# Mutating a nanobody against a MarR-family regulator

The target was a bacterial DNA-binding transcriptional regulator of the MarR family.

Target sequence: MNSRKFFYDFGKALYHVDSFYDEFAKQSNVSSSLLWVLYALNDGNSHTQIEISNDWELPKTTVNTVIKDIQKEGYVELVPIKGKRREMSIVLTESGKAFADNVLSDLYRKEEEVFKLLSPKEQEIVMVLEKLARKLKEED

Starting nanobody, numbered sequentially rather than by an antibody scheme: QLQLVESGGGLVQAGGSMRLSCAASGSIINYAFGWHRQAPGKQRELVAAIGNERAYYDDSVKGRFTISRDNTKNTVYLQMNSLKVEDTAVYYCARLVASGDDDDYWGQGTQVTVSS

All structures and binding effects were predicted by computation, and none was measured.

## 1. Ala49→Ser + Asp104→Glu

Ala49→Ser + Asp104→Glu was predicted to make the binder more potent than the starting design. Framework Ala49 had packed against target Pro80, which serine only grazed. In CDR3, Asp104 had lacked a stable partner, and the longer glutamate just reached target Arg86. These faint contacts did not explain the gain. The variant became the template, the best design so far and the basis for further mutations.

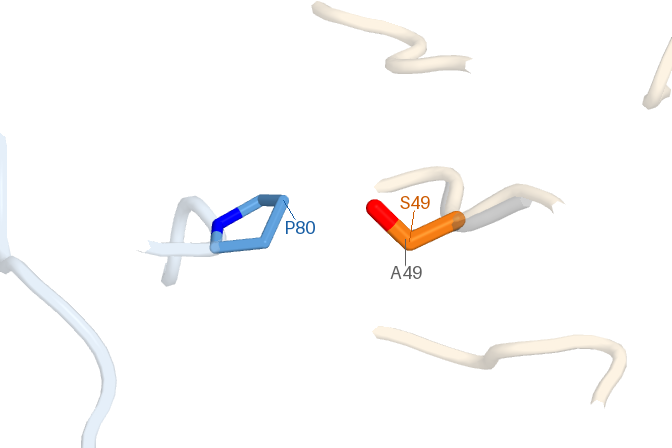
Ala49→Ser beside target Pro80, with the old side chain gray, the new one orange and the target residue blue. Each close-up shows one of several predicted models, with close polar atoms joined by dashes; a bond that most other predictions lack is treated as absent in the text.

## 2. Tyr31→Asp + Asp102→Tyr

With Tyr31→Asp + Asp102→Tyr, the binder was expected to bind less avidly than the template. CDR1 position 31 lost its packing on target Gln71. Asp102 had hydrogen-bonded to target Asn64 and formed a salt bridge with target Lys68, whereas the neutral tyrosine lay against target Met88. Either loss could have mattered, and the template stayed.

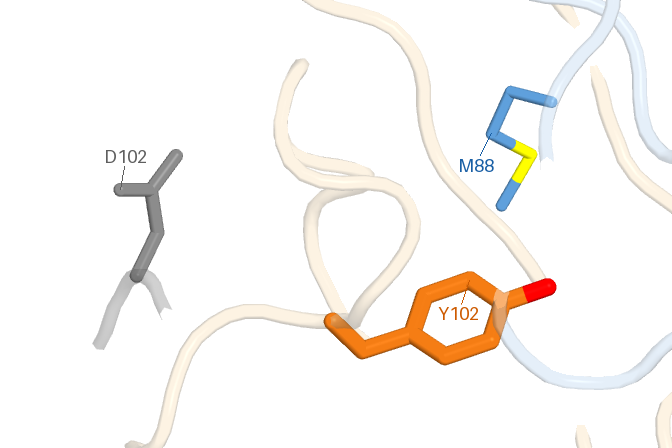
Asp102→Tyr near target Met88, with the old binder overlaid on the new pose.

## 3. Gly51→Gln + Tyr56→Lys

Carrying Gly51→Gln + Tyr56→Lys, the binder was greatly impaired in predicted binding relative to the template. In CDR2, Gly51 had brushed target Glu77, and Tyr56 had rested on target Val79 and Pro80. The variant could not be placed reliably, so crowding at position 51 and loss of aromatic packing remained conjectures. Neither mutation was kept.

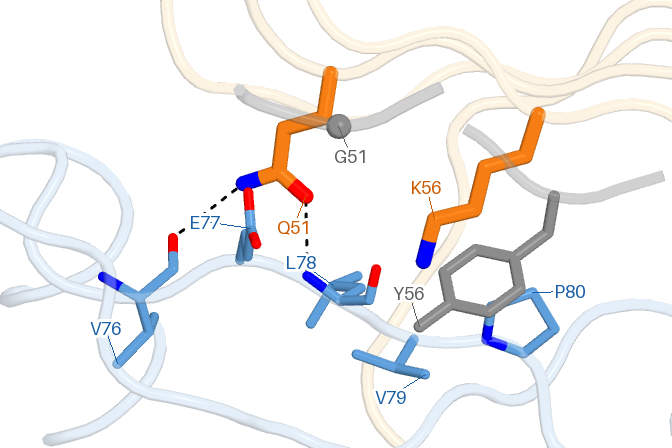
Gly51→Gln + Tyr56→Lys along target Val76 to Pro80.

## 4. Tyr31→Lys + Glu104→Asp

Tyr31→Lys + Glu104→Asp rendered the modelled binder far less potent than the template. Tyr31 had packed on target Gln71, while Glu104 had only skimmed target Arg86. Losing the ring was a plausible cause, but no trustworthy pose emerged to show the new contacts. The pair was dropped.

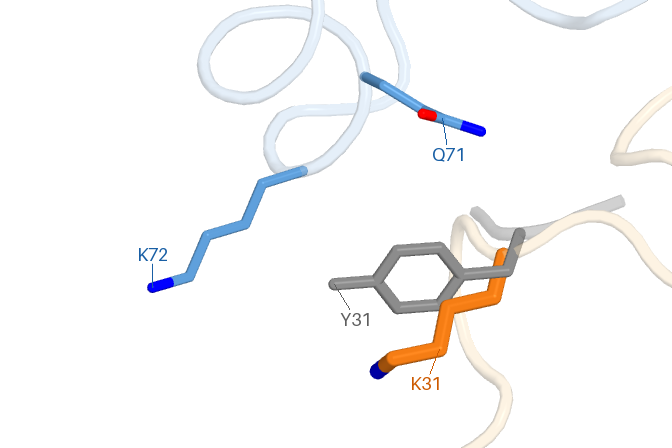
Tyr31→Lys beside target Gln71 and Lys72.

## 5. Tyr31→Phe + Glu53→Lys

With Tyr31→Phe + Glu53→Lys, the binder was predicted to bind much less avidly than the template. Phenylalanine preserved the packing on target Gln71 and added Lys72. CDR2 Glu53 had hydrogen-bonded through its backbone to target Glu77, packed on target Thr93 and bonded to the backbone of target Glu94. Lysine held none of these contacts, although its charge seemed suited to the acidic patch. Binder Asn52 also lost its bond to target Glu77, suggesting that CDR2 had loosened. The template stood.

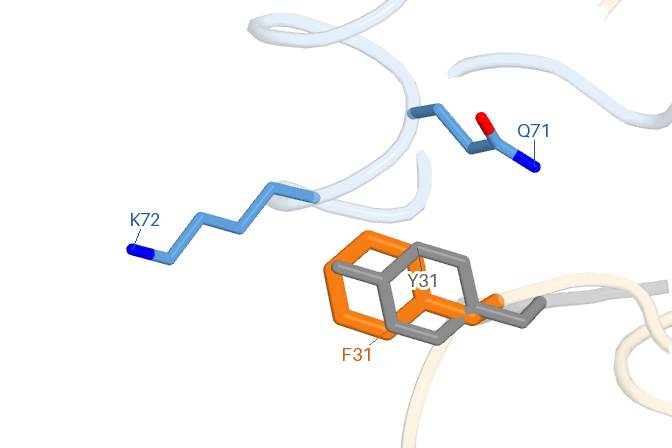
Tyr31→Phe with target Gln71 and Lys72.

## 6. Tyr56→Leu + Ser99→Asn

Carrying Tyr56→Leu + Ser99→Asn, the binder fell below the template in computed binding. Leucine packed on target Pro80, Ile81 and Lys82, where tyrosine had covered Val79 and Pro80. CDR3 Asn99 turned a glancing contact with target Asn64 into a hydrogen bond. However, the pose shifted, pulling binder Asn30 off target Gly74 and binder Leu46 off target Pro80, which perhaps outweighed the local gains. Neither mutation was retained.

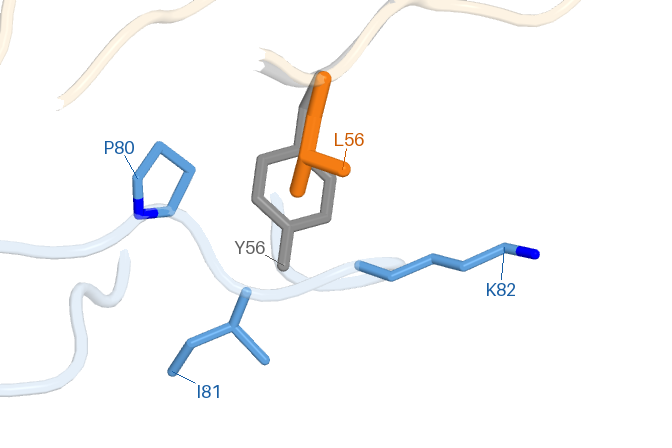
Tyr56→Leu with target Pro80, Ile81 and Lys82, the old binder overlaid on the new pose.

## 7. Asn30→Gln + Asn52→Tyr

Asn30→Gln + Asn52→Tyr was predicted to leave the binder far less potent than the template. Asn30 had hydrogen-bonded to the backbone of target Lys72. Asn52 had packed on target Thr93 and bonded through its backbone to target Glu77. The larger side chains may have fitted poorly, but the pose was too uncertain to tell. Both were discarded.

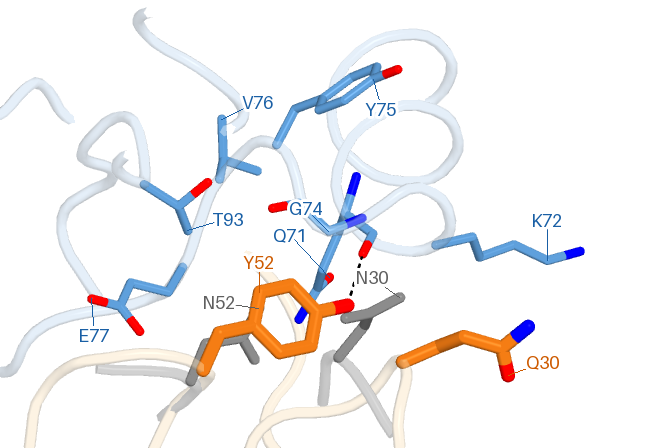
Asn30→Gln + Asn52→Tyr near target Lys72, Gly74, Glu77 and Thr93.

## 8. Tyr31→His + Asn52→Asp

With Tyr31→His + Asn52→Asp, the modelled binder bound far less avidly than the template. Histidine scarcely reached target Gln71, and aspartate lost the asparagine's contacts with target Glu77 and Thr93. Repulsion from Glu77 may have compounded the smaller ring's poorer packing. The template was unchanged.

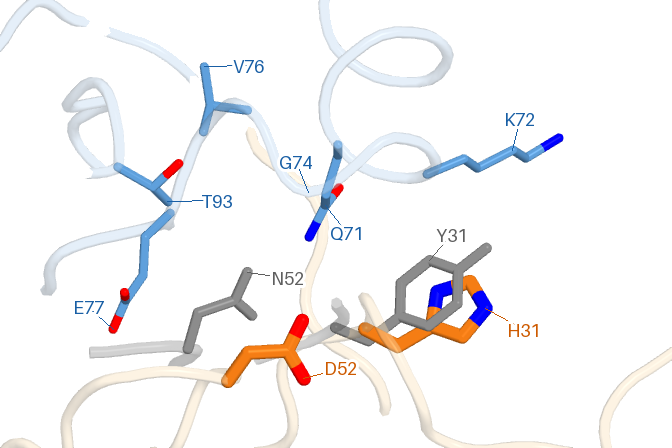
Tyr31→His + Asn52→Asp near target Gln71, Glu77 and Thr93.

## 9. Ser49→Ala + Glu53→Val

Carrying Ser49→Ala + Glu53→Val, the binder was impaired in predicted binding against the template. Position 49 only grazed target Pro80 either way. Valine removed a charge repulsion but gave up the hydrogen bonds to target Glu77 and Glu94. Farther away, binder Asp102 released target Asn64 and Lys68. The lost polar contacts probably cost more than was gained, and the variant was set aside.

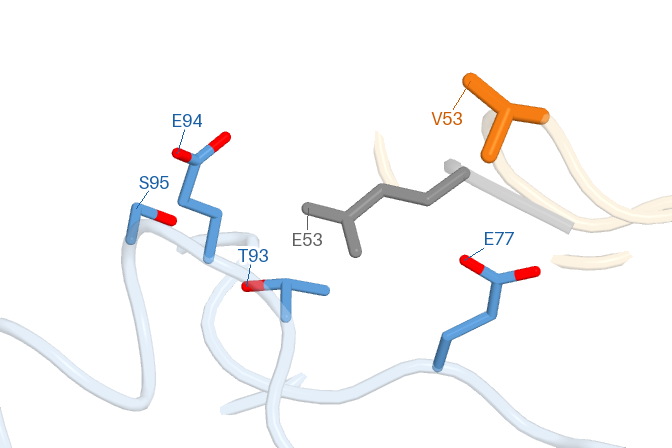
Glu53→Val among target Glu77, Thr93 and Glu94.

## 10. Asn52→Ile + Gly100→Glu

Asn52→Ile + Gly100→Glu was computed to make the binder more potent than the template. Isoleucine kept the backbone bond to target Glu77 and the packing on Thr93, and also covered target Gly74, whose lack of a side chain allows close approach. Binder Glu53 gained packing on target Glu94. Glu100 traded glycine's backbone bond to target Arg86 for a light touch. Better CDR2 packing seemed the likelier cause, though neither mutation was tested alone. Both entered the template.

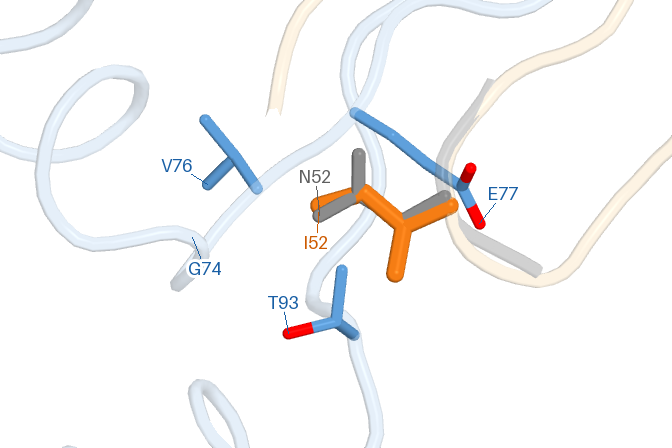
Asn52→Ile among target Gly74, Val76, Glu77 and Thr93.

## 11. Arg54→Asp + Asp102→Tyr

With Arg54→Asp + Asp102→Tyr, the binder was expected to bind much less avidly than the template. Arg54 had packed on target Glu77 and Val91 and formed a salt bridge with Glu77. Aspartate made a backbone bond there but brought like charges together. Tyr102 merely packed on target Asn64, losing the hydrogen bond and the bridge to target Lys68. Breaking charge pairs in both loops plausibly explained the drop, and neither mutation survived.

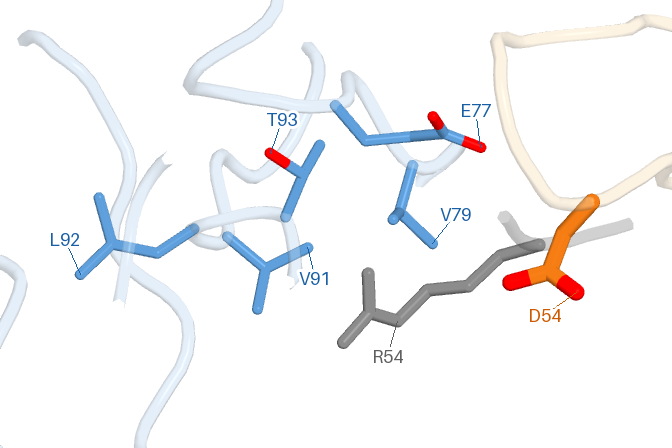
Arg54→Asp near target Glu77, Val91 and Leu92.

## 12. Tyr31→Ser + Ala98→Tyr

Carrying Tyr31→Ser + Ala98→Tyr, the binder was severely impaired in modelled binding relative to the template. CDR3 Ala98 had packed on target Leu78. Tyrosine also spread over target Ile67, Gln71, Val76 and Ile90, and its backbone bonded to target Gln49. Yet Ser31 hardly reached target Gln71, and binder Asp102 lost its bond to target Asn64. The wider packing apparently did not compensate, so the template remained.

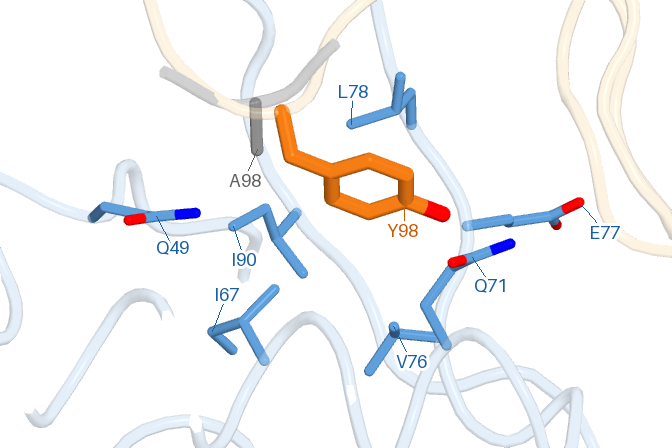
Ala98→Tyr among target Gln49, Ile67, Gln71, Val76, Leu78 and Ile90.

## 13. Ala32→Thr + Glu53→Asp

Ala32→Thr + Glu53→Asp was predicted to render the binder more potent than the template. CDR1 Ala32 had only brushed target Leu78. Threonine, which offers both a methyl and a hydroxyl, packed on this strand residue and hydrogen-bonded to its backbone. The shorter Asp53 preserved the glutamate's contacts, while binder Arg54 gained a bond to the backbone of target Leu92. Either new bond could have helped, and both mutations joined the template.

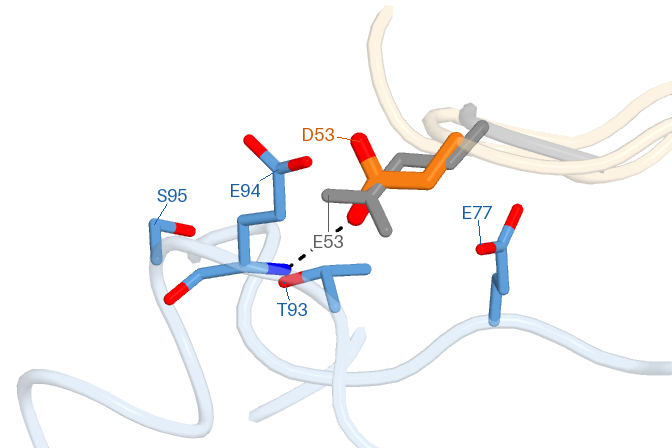
Glu53→Asp beside target Glu77, Thr93 and Glu94.

## 14. Ile52→Leu + Tyr56→Asn

With Ile52→Leu + Tyr56→Asn, the binder was computed to bind less avidly than the template. Leucine still met target Gly74, Glu77 and Thr93, and asparagine still lay on target Pro80, so the contacts did not explain the decline. An amide may simply have covered proline less well than an aromatic ring. Neither mutation was adopted.

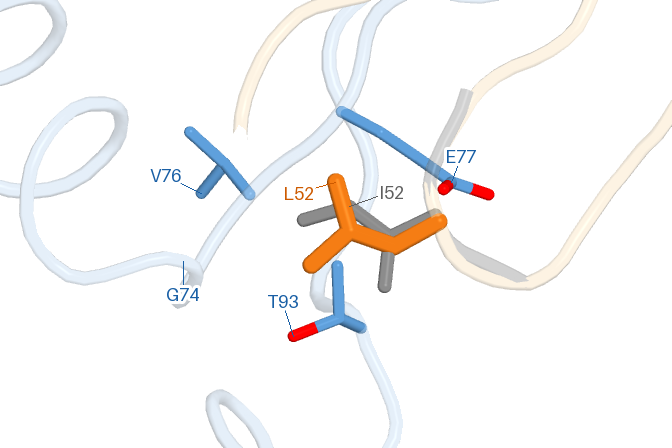
Ile52→Leu near target Gly74, Glu77 and Thr93.

## 15. Ile52→Asn + Arg54→Asn

Carrying Ile52→Asn + Arg54→Asn, the binder fell far below the template in predicted binding. Position 52 lost its packing on target Gly74 and Thr93. Asn54 hydrogen-bonded to target Glu77 but lacked arginine's salt bridge and its reach to target Val91 and Leu92. Both backbone bonds to Glu77 persisted, suggesting that the side chains mattered as well. The template was retained.

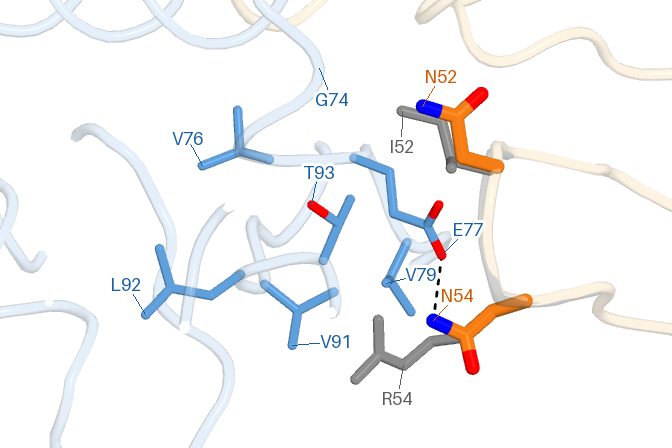
Ile52→Asn + Arg54→Asn with target Gly74, Glu77, Val91, Leu92 and Thr93.

## 16. Thr32→Val + Asp53→Glu

Thr32→Val + Asp53→Glu was expected to make the binder less potent than the template. Valine, shaped like threonine but without its hydroxyl, kept the packing on target Leu78 and lost the hydrogen bond. Position 53 held its contacts, but binder Arg54 lost its bond to target Leu92. Both bonds gained in variant 13 were thus gone, which supported their value without separating their effects. The pair was not kept.

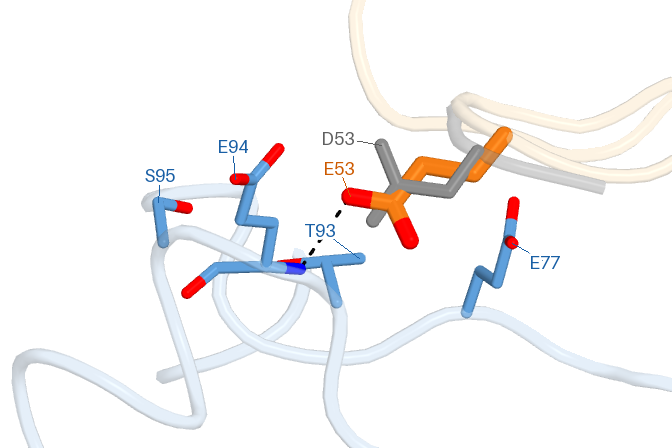
Asp53→Glu beside target Glu77, Thr93 and Glu94.

## The final design and its lessons

Variant 13 was the best overall, with predicted binding far better than the start. It carried Ala32→Thr + Ala49→Ser + Asn52→Ile + Glu53→Asp + Gly100→Glu + Asp104→Glu.

Final sequence: QLQLVESGGGLVQAGGSMRLSCAASGSIINYTFGWHRQAPGKQRELVASIGIDRAYYDDSVKGRFTISRDNTKNTVYLQMNSLKVEDTAVYYCARLVASEDDDEYWGQGTQVTVSS

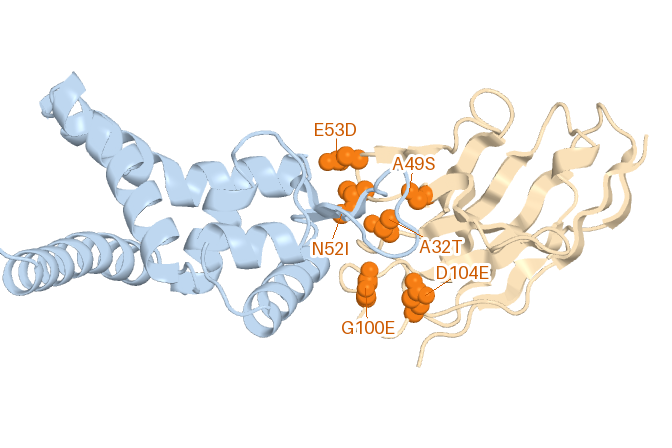
The final complex, with the target pale blue, the binder pale orange and side chains differing from the start as orange spheres.

Because mutations came in pairs, preferences at single positions remained inferences. The predictions favored a CDR2 whose backbone bonded to target Glu77. Its preferred side chains were a hydrophobic isoleucine at 52, an aspartate at 53 despite the acidic surroundings, a long, positive arginine at 54, and an aromatic ring at 56 over target Pro80.

In CDR1, they favored Asn30 against the backbone of target Lys72, Tyr31 on target Gln71, and a small hydroxyl-bearing residue at 32 for target Leu78. In CDR3, they favored an acid at 102 facing target Asn64 and Lys68. The roles of binder Ser49, Glu100 and Glu104 stayed unclear.

The predictions disfavored variants with acids at binder positions 52 or 54, lysine or valine at 53, tyrosine at 52, 98 or 102, or replacements for Tyr31 or Tyr56. Broadly, they favored added packing that left the salt bridges and the CDR2 backbone bonds intact.